Mutations in an antibody Fv against a RelE/ParE family toxin

The target was a type II toxin-antitoxin system RelE/ParE family toxin from the Parcubacteria group.

Target sequence: MGNKFRTILLQDIEIFISSLPFDDQDKISGAIEALSDKKFGSVYIRQLKGDIKELKVKKYRLIFFIHEEIVYFVRIFIKKTNKTPKNEIDMAEKNYKLITN

Starting Fv, with heavy chain (HC) and light chain (LC) each numbered sequentially: VH: EVQLQESGPSLVKPSQTLSLTCSVTGDSVTSDLWSWIRKFPGNKLEYMGYINSRGWTNYHPSLKSRISITRDTSKNQYYLQLNSVTTEDTATYYCASNRKLVWGAGTTVTVSS VL: DIVLTQSPATLSVTPGDSVSLSCRASQSVINYLHWYQQKSHESPRLLIKYTSELASGIPSRFSGSGSGTDFTLSINSVETEDFGMYFCQQSLISPNTFGGGTKLEIK

The predicted pose of the binder on its target:
Amino acid sequence: MGNKFRTILLQDIEIFISSLPFDDQDKISGAIEALSDKKFGSVYIRQLKGDIKELKVKKYRLIFFIHEEIVYFVRIFIKKTNKTPKNEIDMAEKNYKLITN
Amino acid sequence: EVQLQESGPSLVKPSQTLSLTCSVTGDSVTSDLWSWIRKFPGNKLEYMGYINSRGWTNYHPSLKSRISITRDTSKNQYYLQLNSVTTEDTATYYCASNRKLVWGAGTTVTVSS
Amino acid sequence: DIVLTQSPATLSVTPGDSVSLSCRASQSVINYLHWYQQKSHESPRLLIKYTSELASGIPSRFSGSGSGTDFTLSINSVETEDFGMYFCQQSLISPNTFGGGTKLEIK
Repeated sequence: MGNKFRTILLQDIEIFISSLPFDDQDKISGAIEALSDKKFGSVYIRQLKGDIKELKVKKYRLIFFIHEEIVYFVRIFIKKTNKTPKNEIDMAEKNYKLITN
Repeated sequence: EVQLQESGPSLVKPSQTLSLTCSVTGDSVTSDLWSWIRKFPGNKLEYMGYINSRGWTNYHPSLKSRISITRDTSKNQYYLQLNSVTTEDTATYYCASNRKLVWGAGTTVTVSS
Repeated sequence: DIVLTQSPATLSVTPGDSVSLSCRASQSVINYLHWYQQKSHESPRLLIKYTSELASGIPSRFSGSGSGTDFTLSINSVETEDFGMYFCQQSLISPNTFGGGTKLEIK
């Protein structure tokens, strides 16, 4: 697909999102859709490390990477500081290696 | 404590639509990924798909053209429709919670003339 | 799709034996690998979740280990109620997939 990414959420992430207030779910799904449509100017993305990126939606942070035209969302957490916790980056790197091998 | 129970017909004719209901108690049908799984004769299990809190579905690619999973939040139920069934759709059908990894009791559906 | 291959297909044992059942994934599932027991005419019963977490109410003679692509369910000193089918399931990404099963039967 040249014009859109496919998106995959790890099932832990989708279950976490399912527990959120409906408005928050709506904002998260809208941001994921914008990213899938390659509308990068419509979303807040930060580079974390290597191929690992962070999508900001309200108080939520979704860690993702793109591999072979697929966006993999592998972590979600609630922002507590401006710095992404090291354990979230480490877990995302572990998932990256396991998915991309 | 979440409990799931399947209900629906035990016999469906080929080319008809198979319709099943899953009744959920102890949790909201909007709080998990709610799935349908089937077990064929010979013990092969197939994950058919799920519905999430937004009503979005994810279907096994081989079923995508004929499967529908829906829900009714007021009844706390979700549903399976499988169109144009053949004898190869004969199986025991289970509903399940993805978060709790809990399965219903299962209902056996035979597709036969 | 992630293919899960269980071996052996059938395992014949005497009560009191200790056994290991294998599940191999065609690509890494991290630790998103679950084990179920299914006896005749019953629904699957969760034994182990996330590779090694014993499910509530499951006897401690059951254990799970492994990571990535290679997983093992172990039963220390098989009891008569343990005979039946055993399935592994990956829940990392859609579609979720199951192994073909191992039948544990009395020798």

Every structure and binding outcome here came from prediction, and none was measured.

Variant 1. Serine went in place of HC Arg99, which lay against target Ile15, and threonine in place of LC Ser94, which hydrogen-bonded to target Gln11. Predicted affinity was higher than at the start, and this variant became the incumbent. Both new residues kept the old contacts, leaving the gain unexplained. Removing a long, charged side chain beside a nonpolar one may have helped.

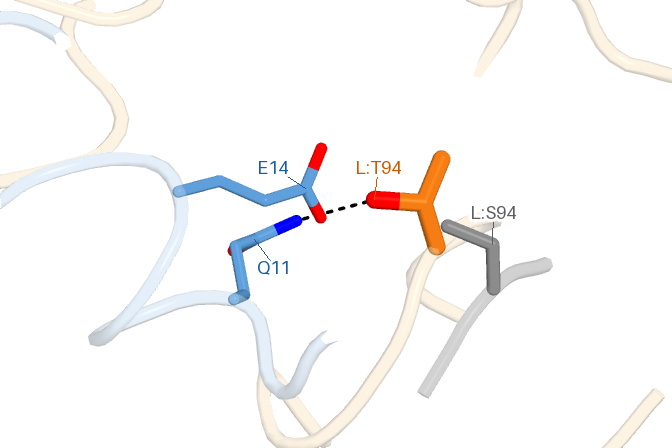
Threonine in place of LC Ser94 near target Gln11 and Glu14, with the old side chain gray, the new one orange and target residues blue. Throughout, dashed lines are the polar contacts of just the one model drawn; only those that persist from model to model count as bonds in the text.

Variant 2. Glutamate was put in place of HC Asp32, which grazed target Ile15 and Ser18, and isoleucine in place of HC Leu33, which rested on target Gln11, Glu14 and Ile15. The pair was predicted to diminish binding and was dropped. No reliable placement emerged. Leucine's shape may suit that helix face better, though the longer acid could also have been responsible.

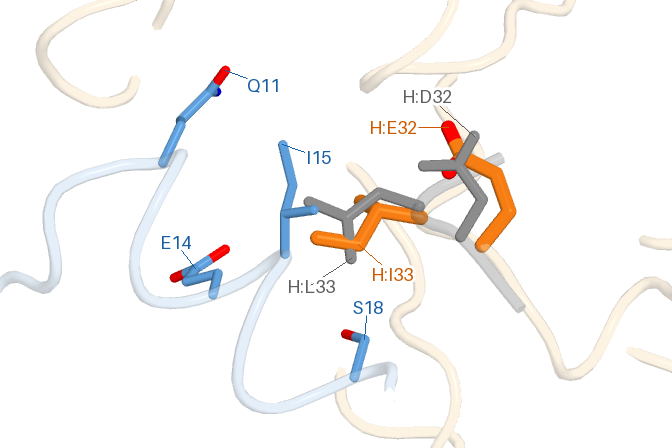
Isoleucine in place of HC Leu33 and glutamate in place of HC Asp32, with target Gln11, Glu14, Ile15 and Ser18.

Variant 3. This carried valine in place of HC Leu33, over the same three target residues, and histidine in place of LC Tyr32, which leaned on and hydrogen-bonded to target Asp12. Predicted affinity was far lower, so the incumbent stayed. The binding mode was uncertain. Valine may have been too short to cover Ile15, but its effect could not be separated from the histidine's.

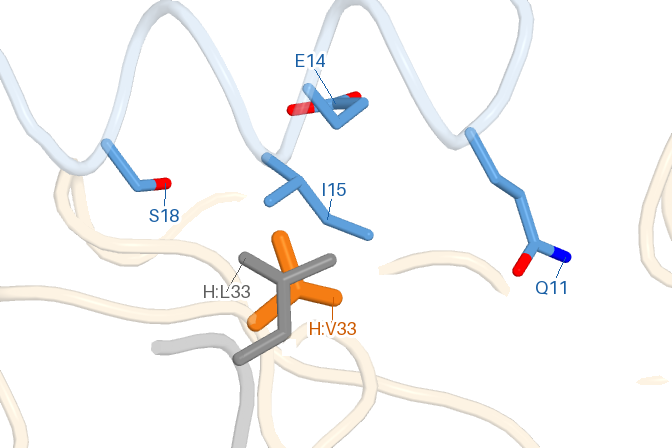
Valine in place of HC Leu33, with target Gln11, Glu14, Ile15 and Ser18.

Variant 4. The mutations were isoleucine in place of HC Val29, which had no consistent target contact, and asparagine in place of LC Tyr32, a partner of target Asp12. This variant was predicted to bind more tightly, and both were carried forward. HC Ile29 stayed off the target, while LC Asn32 kept the hydrogen bond to Asp12. LC Tyr50 now also touched and bonded to Asp12, although LC Thr94 lost its bond to target Gln11. The smaller amide may have made room for a second donor to the carboxylate.

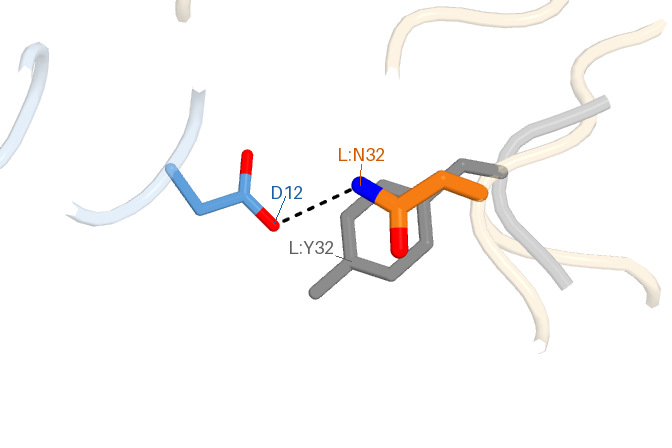
Asparagine in place of LC Tyr32, with target Asp12.

Variant 5. Leucine went in place of both HC Asn98, which hydrogen-bonded to target Gln11, and LC Tyr50, which bonded to target Asp12. The combination was predicted to be deleterious and was not kept. HC Leu98 met Gln11 and Ile15, but LC Leu50 made no lasting contact. HC Leu33 also slipped off Gln11, and HC Tyr50 stopped leaning on target Glu14. New nonpolar contact apparently did not repay two lost hydrogen bonds.

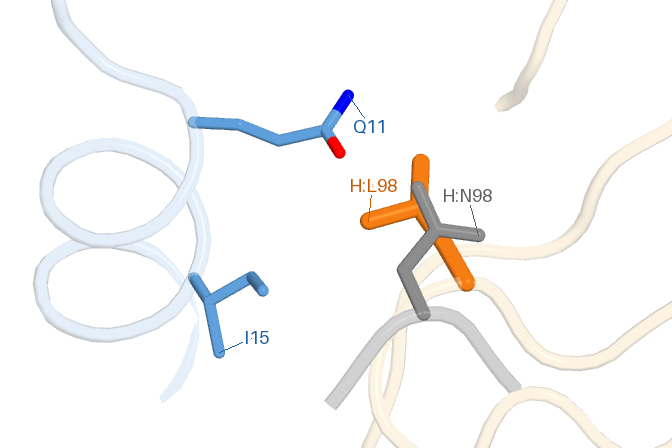
Leucine in place of HC Asn98, with target Gln11 and Ile15.

Variant 6. Arginine was tried in place of LC Ser28, which touched target Leu98, with methionine in place of LC Tyr50 at target Asp12. Predicted affinity fell steeply, and the incumbent remained. The complex could not be modelled with confidence. Methionine lacks a hydroxyl for Asp12, and a bulky cation may fit poorly beside Leu98; either could have mattered.

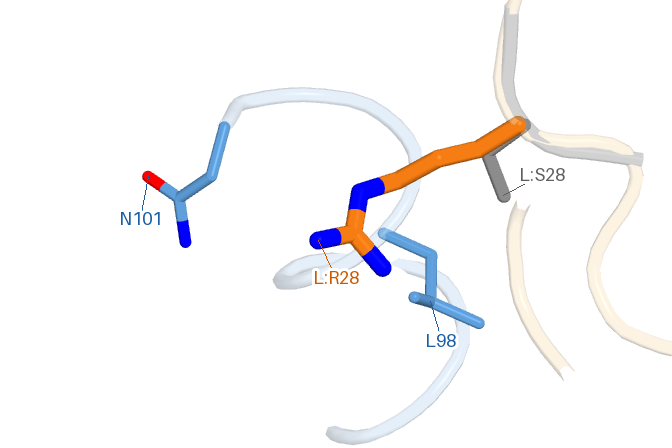
Arginine in place of LC Ser28, with target Leu98 and Asn101, the variant overlaid on the earlier design's pose.

Variant 7. Histidine stood in place of HC Leu33, over target Gln11, Glu14 and Ile15, and methionine in place of HC Arg54, which contacted target Phe22 and Gln25 and formed a salt bridge with Asp26. The variant was predicted to bind much more weakly and was discarded. No dependable pose was found. Plausible causes were a polar ring beside Ile15 and the loss of the charge that paired with Asp26.

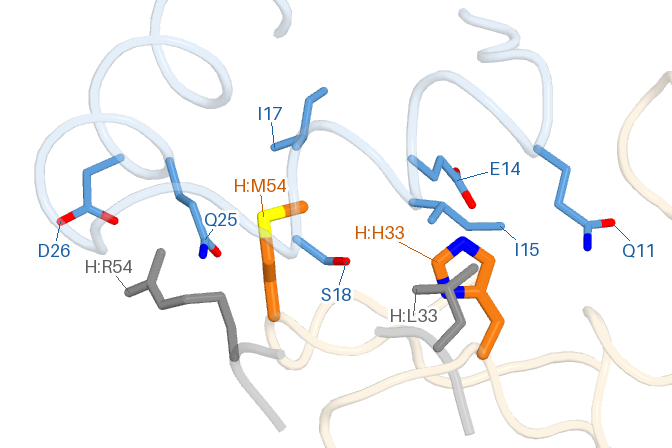
Histidine in place of HC Leu33 and methionine in place of HC Arg54, with target residues including Glu14, Ile15 and Asp26.

Variant 8. Isoleucine was put in place of HC Asn98, a hydrogen-bond partner of target Gln11, and aspartate in place of LC Ser91, which only brushed Gln11. Predicted affinity was lower, and neither mutation was retained. HC Ile98 touched Gln11 without the bond, LC Asp91 remained marginal, and HC Leu33 lost its Gln11 contact. As in variant 5, this suggested that a hydrocarbon was a poor substitute for the HC Asn98 amide.

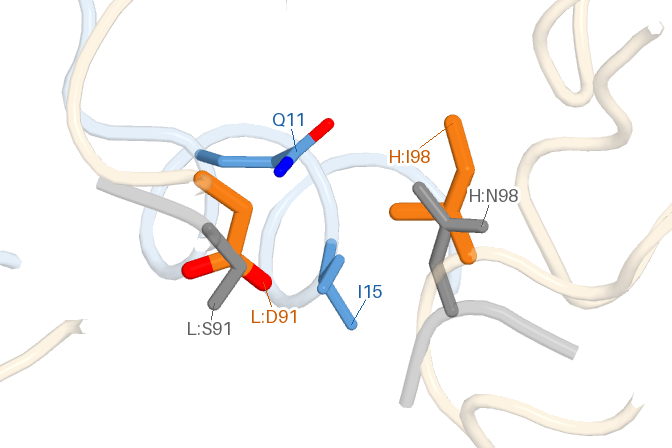
Isoleucine in place of HC Asn98 and aspartate in place of LC Ser91, with target Gln11 and Ile15.

Variant 9. Alanine went in place of LC Ile30, which sat against Asn95, Leu98 and Ile99 on the target's C-terminal helix, and leucine in place of LC Ser91, at the edge of target Gln11. These were predicted to diminish binding, leaving the incumbent unchanged. LC Ala30 just reached Leu98, and LC Leu91 gained nothing. A methyl group probably covered too little of that largely nonpolar patch.

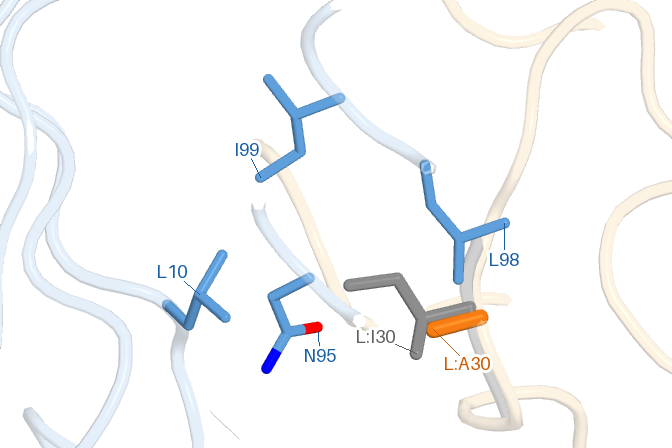
Alanine in place of LC Ile30, with target Leu10, Asn95, Leu98 and Ile99.

Variant 10. Leucine was placed at two sites, in place of HC Tyr50, which contacted and hydrogen-bonded to target Glu14, and in place of LC Ile93, which rested on target Ile8. The pair was predicted to be neutral and was not adopted. HC Leu50 had no stable contact, and LC Leu93 skimmed target Ile8, Leu9 and Leu10. The tyrosine's bond seemed dispensable, perhaps because HC Asn52 also served Glu14, unless the two mutations offset each other.

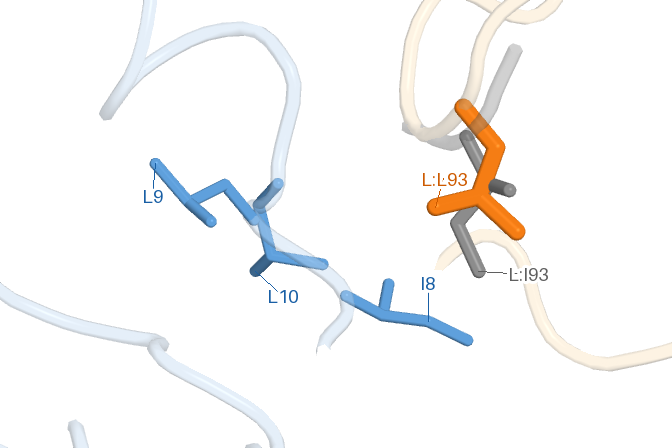
Leucine in place of LC Ile93, with target Ile8, Leu9 and Leu10.

Variant 11. This had tyrosine in place of LC Ile30, against target Asn95, Leu98 and Ile99, and glutamine in place of LC Ile93, against target Ile8. It was predicted to bind far more weakly and was set aside. Its position on the target was unresolved. The ring may have crowded the helix, or the polar glutamine may have been a poor partner for Ile8.

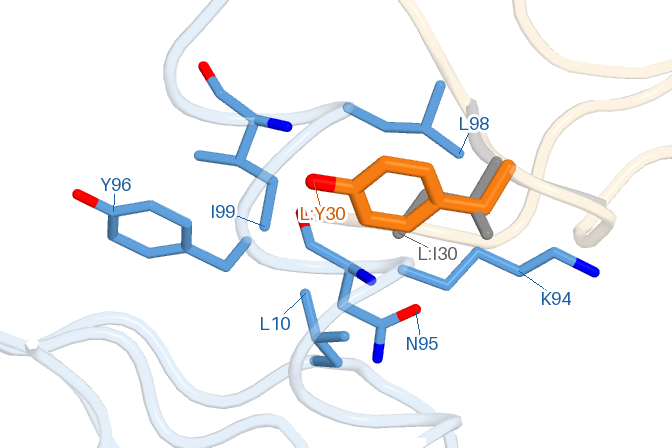
Tyrosine in place of LC Ile30, with target residues including Asn95, Leu98 and Ile99, the variant superposed on the earlier design's pose.

Variant 12. Tyrosine went in place of LC Leu92, which touched target Leu10 and made a backbone-to-backbone hydrogen bond with Gln11, and isoleucine in place of LC Asn96, which also hydrogen-bonded to Gln11. Together they were predicted to boost binding greatly, giving a new incumbent. LC Tyr92 kept both of leucine's interactions and added contact and a hydrogen bond with target Asn95, while LC Ile96 lay against Gln11. LC Ile30 traded Asn95 for target Lys94, HC Leu33 left Gln11, and HC Ser99 left target Ile15. Tyrosine's reach from the Leu10 loop to the C-terminal helix was a likely benefit, though neither mutation was tested alone.

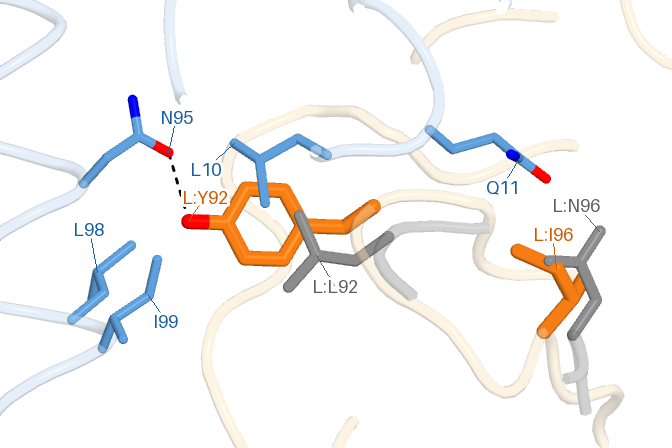
Tyrosine in place of LC Leu92 and isoleucine in place of LC Asn96, with target Leu10, Gln11, Asn95, Leu98 and Ile99.

Variant 13. Phenylalanine was tried in place of HC Asn52, which hydrogen-bonded to target Glu14, with asparagine in place of HC Arg54, the salt-bridge partner of target Asp26. Predicted affinity was much lower, and the incumbent stood. HC Phe52 lay against Glu14 and target Ile17, and HC Asn54 bonded to target Ser29. These contacts apparently could not make up for depriving two carboxylates of polar partners.

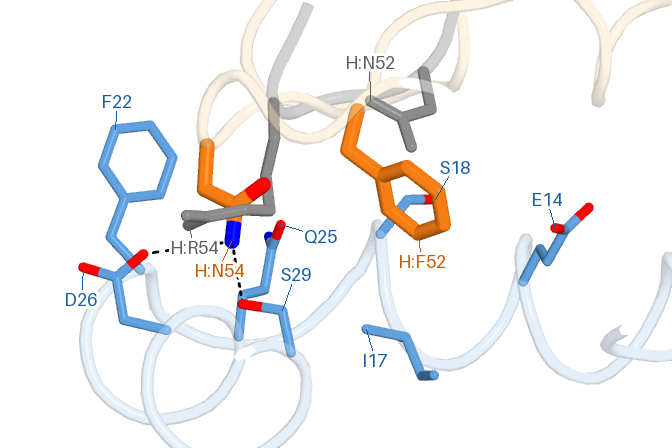
Asparagine in place of HC Arg54 and phenylalanine in place of HC Asn52, with target residues including Glu14, Ile17, Asp26 and Ser29.

Variant 14. Lysine went in place of LC Asn32, which hydrogen-bonded to target Asp12, and asparagine returned in place of LC Ile96, beside target Gln11. The pair was predicted to be deleterious and was dropped. LC Lys32 formed a salt bridge with Asp12, LC Asn96 bonded to Gln11, and HC Leu33 and HC Ser99 regained their earlier contacts. However, LC Tyr92 lost its backbone bond to Gln11, and LC Ile93 left target Ile8. The seating of that CDR-L3 loop may have mattered more than the added polar pairs.

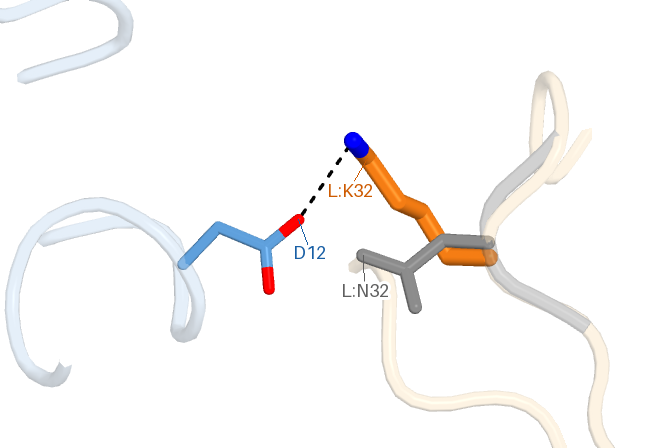
Lysine in place of LC Asn32, with target Asp12.

Variant 15. The mutations were arginine in place of HC Leu33, which covered target Glu14 and Ile15, and leucine in place of LC Tyr92, which engaged target Leu10, Gln11 and Asn95. Predicted affinity dropped sharply, so neither was kept. No trustworthy complex emerged. Leucine could not supply tyrosine's bond to Asn95, but earlier designs had docked well with it, which cast suspicion on a long cation beside Ile15.

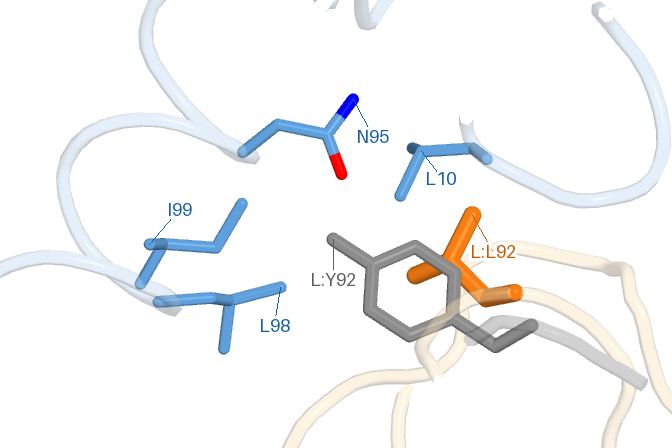
Leucine in place of LC Tyr92, with target Leu10, Asn95, Leu98 and Ile99.

Variant 16. Leucine again stood in place of LC Tyr92, the link between target Leu10 and Asn95, now with histidine in place of HC Leu33 at target Glu14 and Ile15. This variant was predicted to bind much more weakly than the incumbent, which remained. The pose was again unreliable. That had been true of every variant replacing HC Leu33, suggesting a need for leucine's shape and nonpolar surface, although a second mutation was always present.

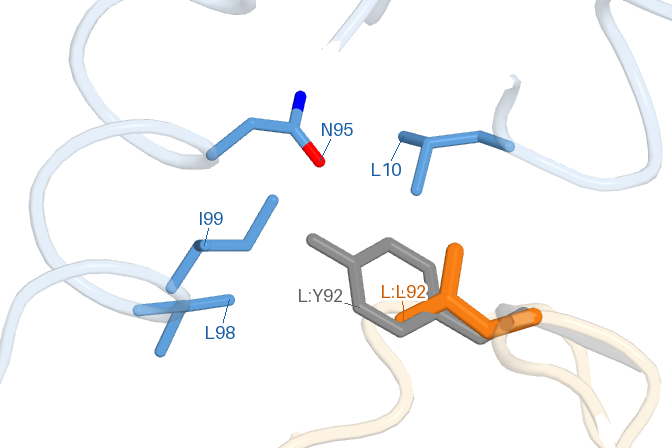
Leucine in place of LC Tyr92, with target Leu10, Asn95, Leu98 and Ile99, the variant overlaid on the earlier design's pose.

Variant 17. Arginine was restored in place of HC Ser99, which by now only grazed target Ile15, and phenylalanine went in place of LC Tyr50, a donor to target Asp12. They were predicted to diminish binding greatly and were discarded. The Fv shifted, bringing LC Phe50 onto target Leu20 and HC Arg99 loosely near target Ser18, Phe22 and Gln25. The bonds from HC Asn98 to target Gln11 and from LC Asn32 to Asp12 disappeared. Since the starting design had accommodated the arginine, the missing tyrosine hydroxyl was a plausible trigger.

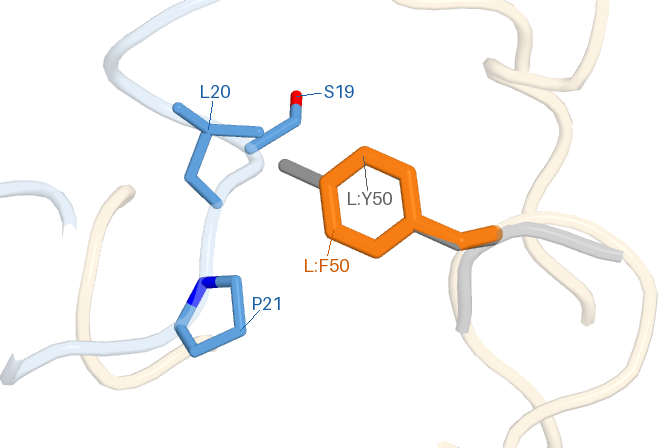
Phenylalanine in place of LC Tyr50, with target Ser19, Leu20 and Pro21, the old binder superposed on the new pose.

Variant 18. Asparagine went in place of HC Arg54, paired with target Asp26, and glutamate in place of HC Trp56, which lightly touched target Ser29. Predicted affinity was far lower, and the incumbent was retained. The binding mode could not be established. Removing the cation and adding an acid nearby probably disfavored approach to Asp26.

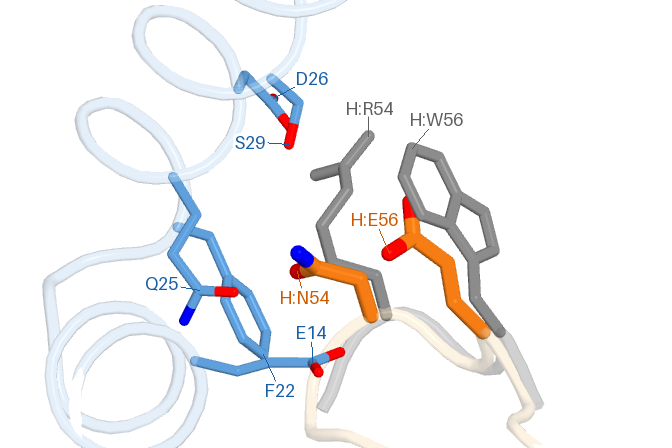
Asparagine in place of HC Arg54 and glutamate in place of HC Trp56, with target residues including Asp26 and Ser29, the variant overlaid on the earlier design's pose.

Variant 12 was the best overall, with a confidently modelled interface and a predicted affinity far above the starting design's. It carried HC Ile29 and Ser99, and LC Asn32, Tyr92, Thr94 and Ile96.

Final sequence: VH: EVQLQESGPSLVKPSQTLSLTCSVTGDSITSDLWSWIRKFPGNKLEYMGYINSRGWTNYHPSLKSRISITRDTSKNQYYLQLNSVTTEDTATYYCASNSKLVWGAGTTVTVSS VL: DIVLTQSPATLSVTPGDSVSLSCRASQSVINNLHWYQQKSHESPRLLIKYTSELASGIPSRFSGSGSGTDFTLSINSVETEDFGMYFCQQSYITPITFGGGTKLEIK

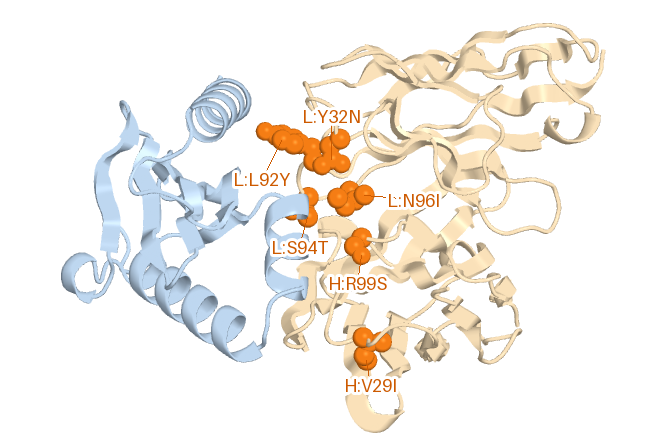
The whole final complex, with the target pale blue, the binder pale orange and side chains that differ from the start as orange spheres.

All mutations came in pairs, so preferences at single positions remained inferences. Along the target's helical surface from Gln11 to Asp26, the predictions favored well-matched polar partners: HC Asn98 for Gln11, LC Asn32 and the hydroxyl of LC Tyr50 for Asp12, HC Asn52 for Glu14, and the positive charge of HC Arg54 for Asp26. Among these they favored leucine at HC 33, covering Glu14 and Ile15. Not every hydrogen bond was needed, since the one from HC Tyr50 appeared expendable and Gln11 accepted nonpolar LC Ile96.

Around target Ile8, Leu10 and the C-terminal helix, the predictions favored medium-sized aliphatic residues at LC 30 and LC 93. They also favored tyrosine at LC 92, touching Leu10 and bonding to Asn95 while its backbone held Gln11. They disfavored replacing HC Leu33, removing the donors at HC 52, HC 98 or LC 50, neutralizing HC Arg54, markedly shrinking or enlarging LC Ile30, and adding polar pairs at the expense of the fit of CDR-L3.